Client: My target is a surface-adhesin E family protein from Stenotrophomonas maltophilia: MKRMFFLLIAVAPAMAIAAGDDSRWLSIGRSPSGIETSVDKETVVRSGGNVTVWLRFTNGGKPLPRGDARVTEHKARIRYSCEAMTATYLSQSMHDNKGEYISGGPLSSVDAISPDSVNESVWRLFCTNP

My starting design is an 81-residue minibinder: DEEVERIISSLDLTEEEKEIMRRAFEGVESGDYELGGSESSARQFFLFFLPENVLAKLLSSRYARRKLRRYIRRLARRRRQ

Computed backbone of the complex, before any changes:
């Protein structure tokens, strides 16, 4: 009797904490090579018809083709103009499996949003949903 | 890719640095669902895959910079199709 109550209490708090933290990263797709793209829902900024997000690229914990062999996580901050349908790249950073910075830097380029691209998926998610 | 290897071999790189360059070229070639589709964006993504010491060697070579620009431009054109 007491063993059942103890087990339920221990599971419920841990699951709630883990679910909250894991839910901030929303998967939006996977490339043919297996690279998964996720959006950080907790850092979305909306301002003046623009939506700025952090994207995360991963390969199931395996290295990414991003220069240094230790890179397992690639992050990019991107500002989307909803009306103009453009993506402005603001920064990127590459990290190892412990989250430590390896390389990266500020960006300043702009792309038109291409059909069937990561940018289009993000734009649809944040700019076309009511 | 023969052009990629020509660029890499033109630089005074260690074998580890050559592998870093190869992985960076692979990364920009993959496009990650067409992120960095223009010439300027693809170039910026590529350059900032590189550690500072490798980047410095690349930027010091006019030959490598010219060949890289042509490679990235060709890649960007292919992606628009």
């Amino acid at each position: 009797m007491k063993r059942m109550f103890f087990l339920l209490i221990a599971v419920a708090p841990a699951m709630a904490i883990a679910a909250g933290d894991d839910s901030r990263w929303l998967s939006i797709g996977r490339s043919p090579s297996g690279i998964e793209t996720s959006v950080d829902k907790e850092t979305v900024v909306r301002s003046g018809g623009n939506v700025t997000v952090w994207l995360r690229f991963t390969n199931g914990g395996k290295p990414l083709p991003r220069g240094d062999a230790r890179v397992t996580e690639h992050k990019a901050r991107i500002r989307y103009s909803c009306e103009a349908m453009t993506a402005t790249y603001l920064s990127q950073s590459m990290h190892d499996n412990k989250g430590e910075y390896i390389s990266g830097g500020p960006l300043s380029s702009v792309d038109a949003i291409s059909p069937d691209s990561v940018n289009e998926s993000v734009w649809r998610l944040f700019c076309t949903n009511p | 890719d023969e052009e990629v290897e020509r660029i890499i071999s033109s630089l005074d790189l260690t074998e580890e640095e050559k592998e870093i360059m190869r992985r960076a070229f692979e990364g920009v070639e993959s496009g990650d669902y067409e992120l960095g589709g223009s010439e300027s964006s693809a170039r910026q993504f590529f350059l900032f895959f590189l550690p500072e010491n490798v980047l410095a060697k690349l930027l010091s070579s006019r030959y490598a910079r010219r060949k890289l620009r042509r490679y990235i431009r060709r890649l960007a054109r292919r992606r628009r199709q």

How does it sit?

Consultant: Its second helix lies along target P65 to A69. The following loop meets target F57, I78, Y89 and D111, and the third helix covers Q92 and L107. All structures and binding changes here are computed, not measured, and come from a model's assessment of each mutant's interface.

Client: The backbone of binder G37 hydrogen-bonds to target D111. Categorise G37→P: affinity-enhancing, affinity-reducing or affinity-neutral?

Consultant: Strongly affinity-reducing, as predicted. Proline only grazes D111 and Y89, and binder Q44 loses its bonds to target S109. Proline's lack of an amide hydrogen is a likely cause.

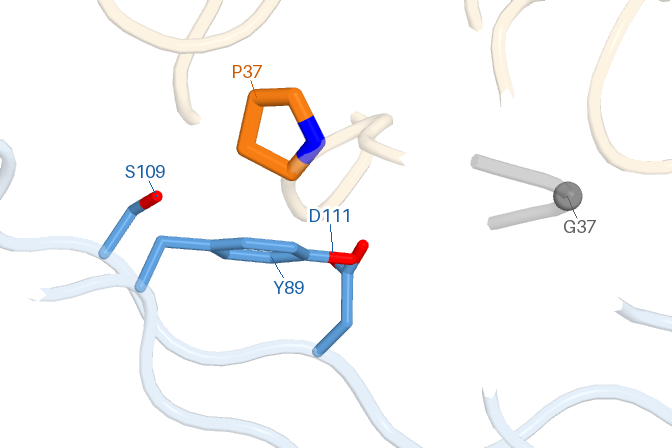
G37→P near target Y89, S109 and D111, with the old binder overlaid on the new pose: old side chain gray, new orange, target residues blue. Dashes in these pictures mark polar contacts in a single prediction; the text goes by what most predictions agree on, which may be fewer bonds.

Client: Binder R23 bonds to the backbone of target G67 and rests against G67 and A69. Your verdict on R23→F: tighter, looser or the same?

Consultant: Predicted to be far looser, with no reliable pose. A rigid ring cannot donate arginine's hydrogen bond and may fit this loop poorly.

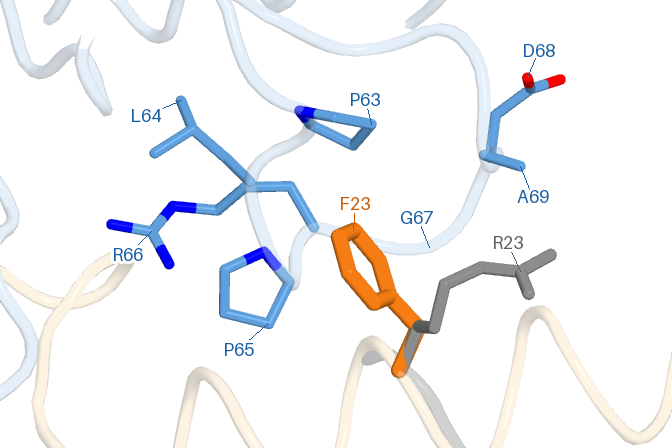
R23→F overlaid on the earlier pose, beside target P63 to A69.

Client: Binder S41 touches target Y89 and bonds to D111, while F48 lies against target Q92, G104, G105 and L107. Does S41→A with F48→N hurt or help?

Consultant: It hurts badly in the model, which cannot place the binder confidently. Losing either the hydroxyl or the ring's packing could be responsible.

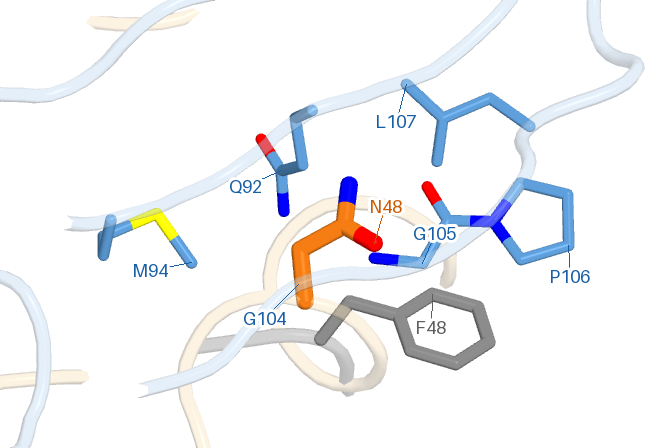
F48→N overlaid on the earlier pose, near target Q92, M94 and G104 to L107.

Client: Binder G27 makes a backbone-to-backbone hydrogen bond with target P65. How do you categorise G27→W?

Consultant: As affinity-reducing, by prediction. Tryptophan leans on P65, but the bond goes, as does binder E26's contact there. Despite small gains elsewhere, the bulk probably prevents a close approach.

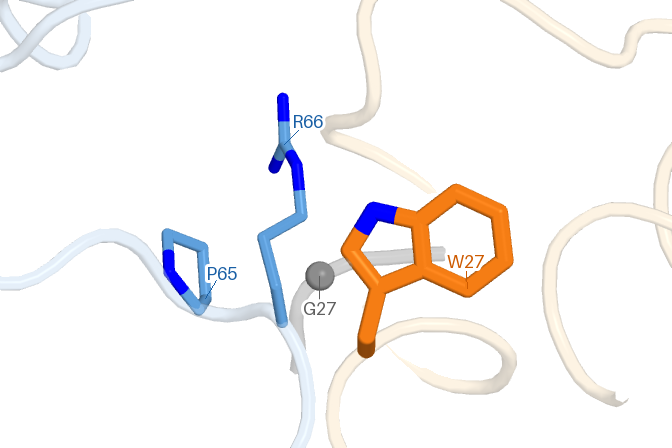
G27→W beside target P65 and R66.

Client: Back to binder F48, over target Q92 and G104 to L107. What is the verdict on F48→I alone?

Consultant: Much looser in the prediction, with no dependable pose. Hydrophobicity is apparently not enough, and a branched side chain may sit badly against this glycine-rich stretch.

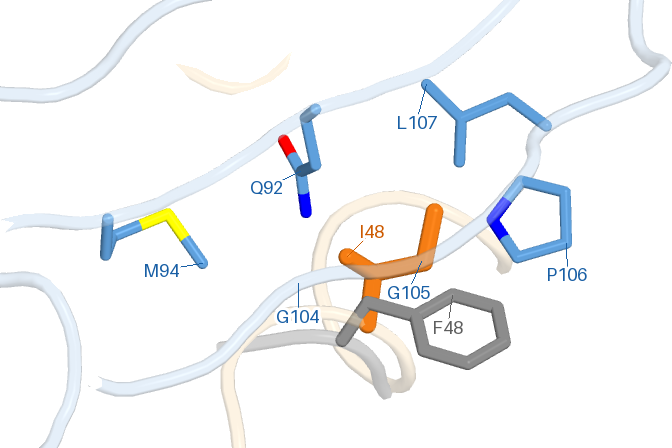
F48→I overlaid on the earlier pose, near target Q92, M94 and G104 to L107.

Client: Binder S30 has no lasting target contact, and L50 only brushes target S103. Does S30→D with L50→Y help or hurt?

Consultant: It is predicted to hurt greatly, leaving the pose uncertain. The old contacts explain neither the loss nor which mutation causes it.

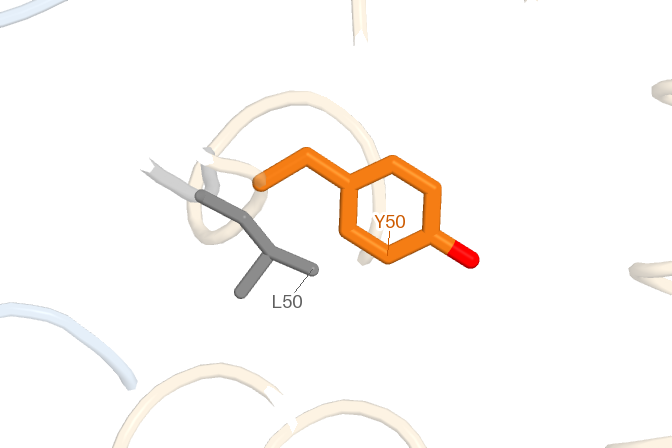
L50→Y, with no target residue close enough to draw.

Client: Starting again from that unengaged binder serine, which category fits S30→E?

Consultant: Affinity-enhancing, the model says, and this mutant becomes the incumbent. Glutamate hydrogen-bonds to target S33, plausibly because it reaches farther than serine.

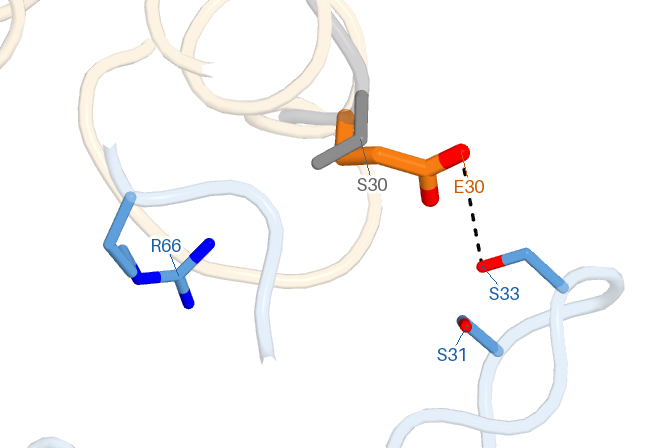
S30→E near target S31, S33 and R66.

Client: Binder L35 nestles against target F57, I78 and Y89, and F48 still covers Q92 and L107. Your verdict on L35→A with F48→P?

Consultant: Far looser than the incumbent, as computed, and no pose is convincing. Alanine would leave a hydrophobic patch underfilled, and proline could distort the helix. Either might suffice.

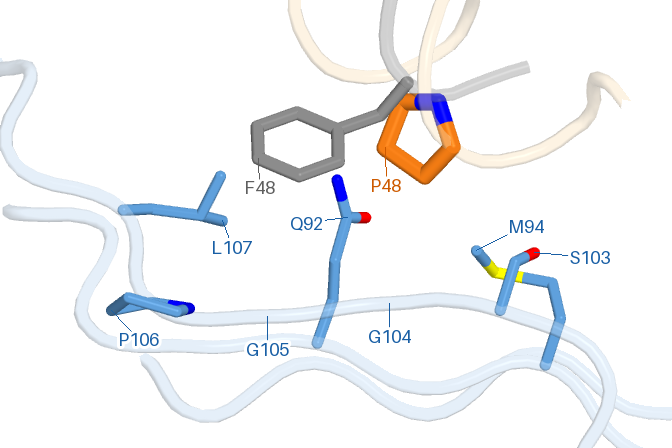
F48→P near target Q92, M94 and S103 to L107.

Client: Binder F45 contacts target H74, Y89, Q92 and L107, sharing the last two with F48. Does F45→M with F48→G hurt or help?

Consultant: It helps in the prediction, so both mutations join E30 in the incumbent. M45 keeps Y89, Q92 and L107, and its backbone bonds to Q92. G48's backbone bonds to target S103 and G104, although E30's bond to S33 disappears. Shedding bulk may let the backbones meet, which other replacements at 48 would hinder, but neither mutation can take sole credit.

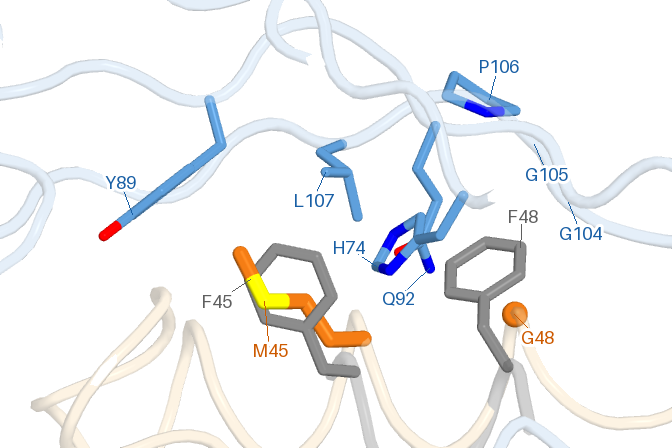
F45→M and F48→G near target H74, Y89, Q92 and G104 to L107.

Client: In this incumbent, binder E34 lies against target I35 and F57 and forms a salt bridge with R66. Categorise E34→M.

Consultant: Roughly affinity-neutral by prediction, so E34 stays. Methionine keeps I35 and F57 and adds target V118, while binder E30 regains S33. These gains may offset the lost salt bridge.

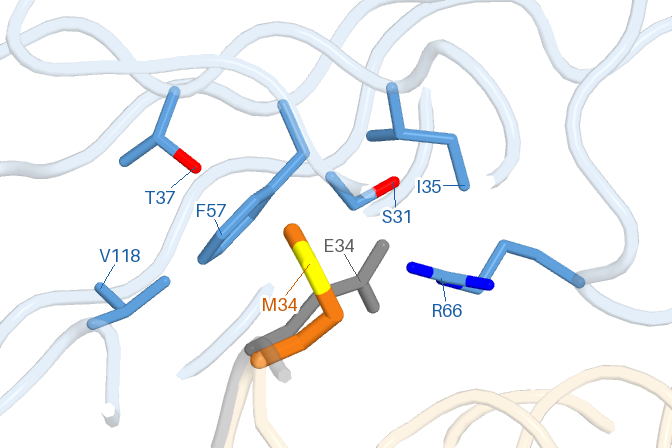
E34→M among target S31, I35, T37, F57, R66 and V118.

Client: Binder F49 sits against target R66, H74 and M94. Is F49→R tighter, looser or the same?

Consultant: Looser, in the model. Arginine still touches R66 and M94, but drops H74 and brings a positive charge close to R66. Repulsion is a likely cause. Contacts also shift along the binder's second helix, where E26 and G27 release target P65.

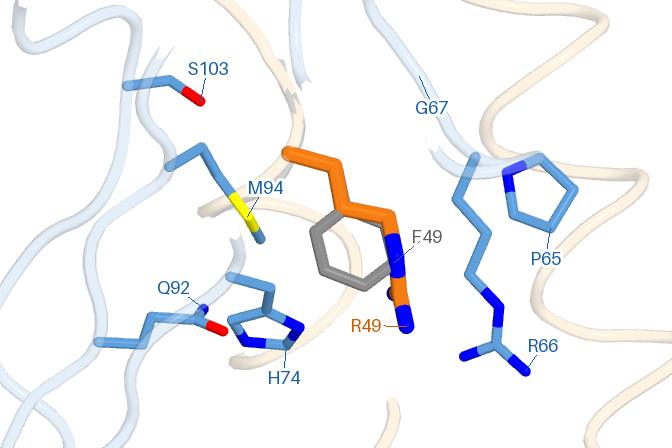
F49→R near target P65 to G67, H74, Q92, M94 and S103.

Client: Binder Y33 touches target P32 and shares a backbone bond with V118, while G48 bonds to target S103 and G104. Does Y33→I with G48→L help or hurt?

Consultant: It is expected to hurt severely, and no trustworthy pose emerges. Leucine may crowd out the backbone contact, though losing the tyrosine could matter too.

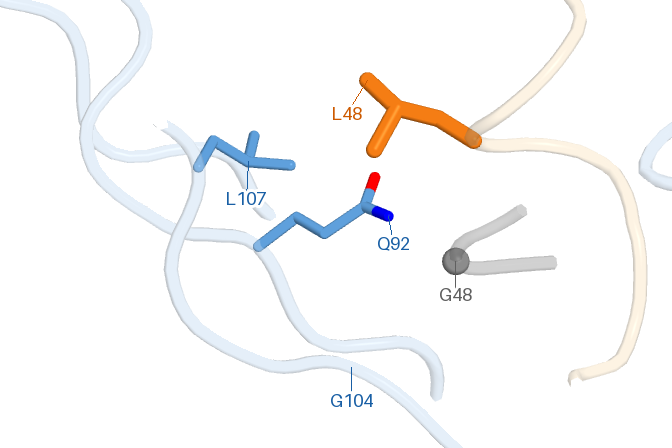
G48→L beside target Q92, G104 and L107.

Client: Binder K18 makes no consistent contact with the target. Where do you put K18→R?

Consultant: Under affinity-neutral, as a prediction, and the incumbent stands. Arginine keeps the charge and likewise finds no partner. Binder Y33 slips off target P32 at little apparent cost.

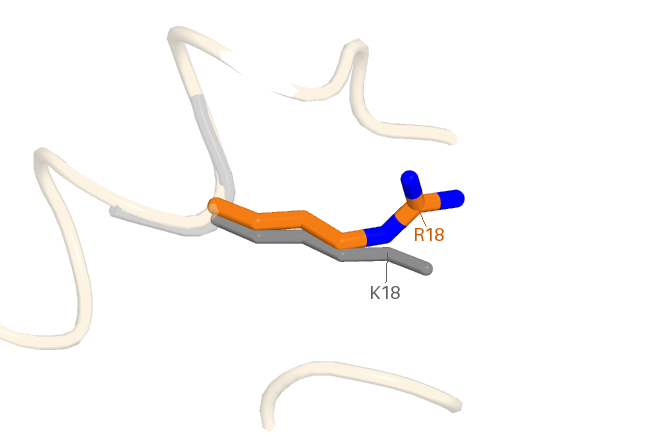
K18→R, with no target residue within drawing range.

Client: Binder E34 engages target I35, F57 and R66, whereas A42 has no steady partner. Your verdict on E34→G with A42→E?

Consultant: Predicted looser. G34 gains a backbone bond to target V118, while binder Y33 loses its own, and E42 finds no partner. Since methionine is tolerated at 34, lost packing seems a better explanation than lost charge, but A42→E may contribute.

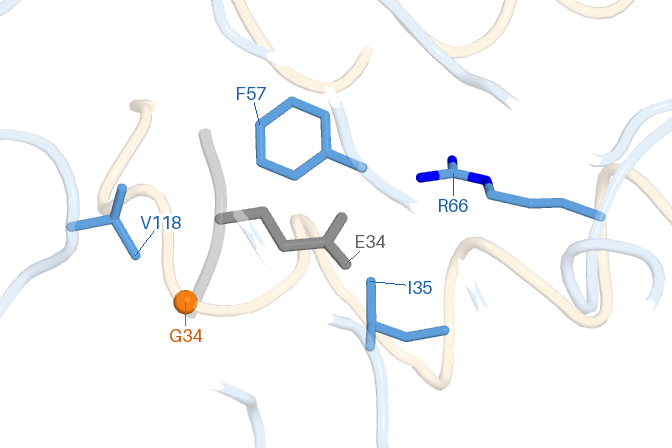
E34→G near target I35, F57, R66 and V118.

Client: Binder I20 rests on target G67, and R23 bonds to that residue's backbone. Does I20→S with R23→M hurt or help?

Consultant: The modelled binding suffers. S20 now bonds to G67's backbone, and M23 lies along target G67, D68 and A69. As with phenylalanine, arginine's bond is missing and may be hard to replace, though losing isoleucine's packing could also count.

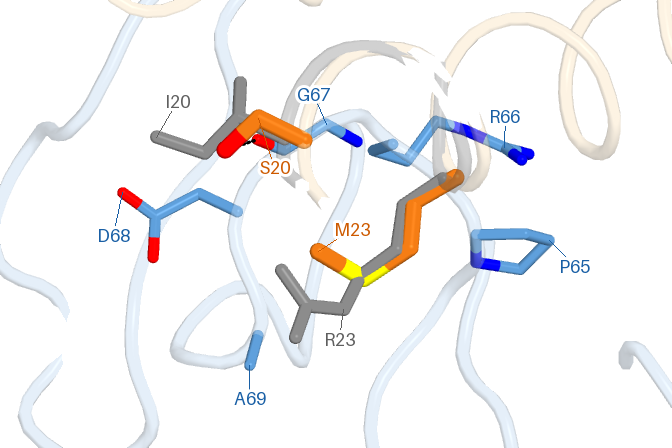
I20→S and R23→M beside target P65 to A69.

Client: Binder L47 has no persistent target contact. Categorise L47→M.

Consultant: About affinity-neutral, as computed, so leucine stays. Methionine also remains unengaged, which probably explains the result, although binder Q44 stops touching target L107.

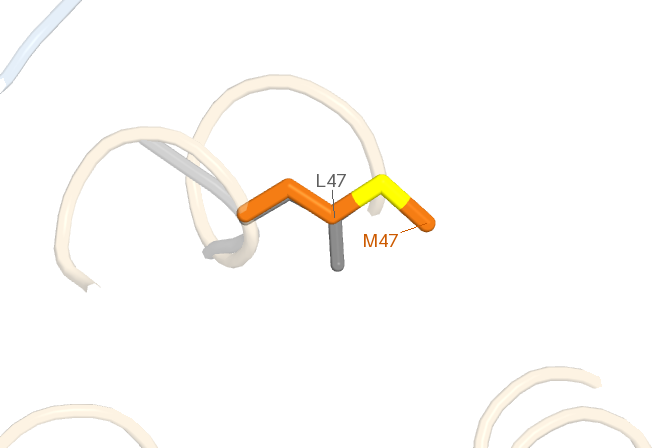
L47→M, with no target residue near enough to show.

Client: Which design comes out best overall?

Consultant: The one carrying S30→E, F45→M and F48→G: DEEVERIISSLDLTEEEKEIMRRAFEGVEEGDYELGGSESSARQMFLGFLPENVLAKLLSSRYARRKLRRYIRRLARRRRQ

Its predicted binding is far better than the start's, and its modelled interface is confident.

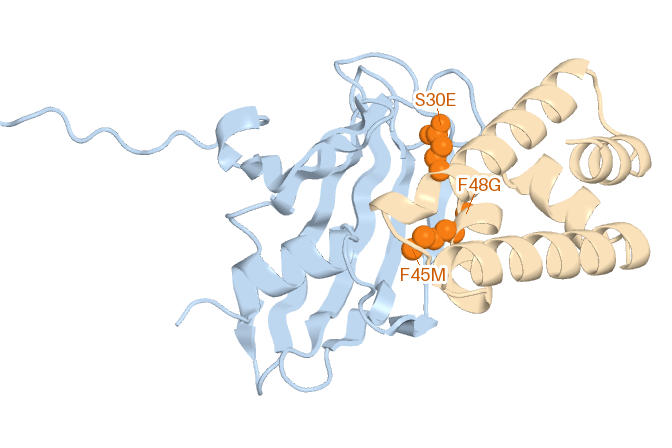
The whole final complex, with the target pale blue, the binder pale orange and side chains that differ from the start as orange spheres.

Client: So what does this target want from a binder?

Consultant: The predictions favor close backbone contact: binder G27 against target P65, G37 against D111, and G48, paired with M45, against S103 and G104. They favor R23 for bonding to target G67, uncharged F49 beside R66, and a side chain at 34 long enough to cover I35 and F57. E30 is favored too, though its bond to target S33 comes and goes.

The final model also places binder L35 on target F57, I78 and Y89, with polar S38 and S41 bonding to D111, and Q44 to S108 and S109. None of these is tested alone.

The predictions argue against proline at binder position 37, tryptophan at 27, phenylalanine at 23, isoleucine at 48 and positive charge at 49. Conservative swaps at 18 and 47 offer no predicted gain.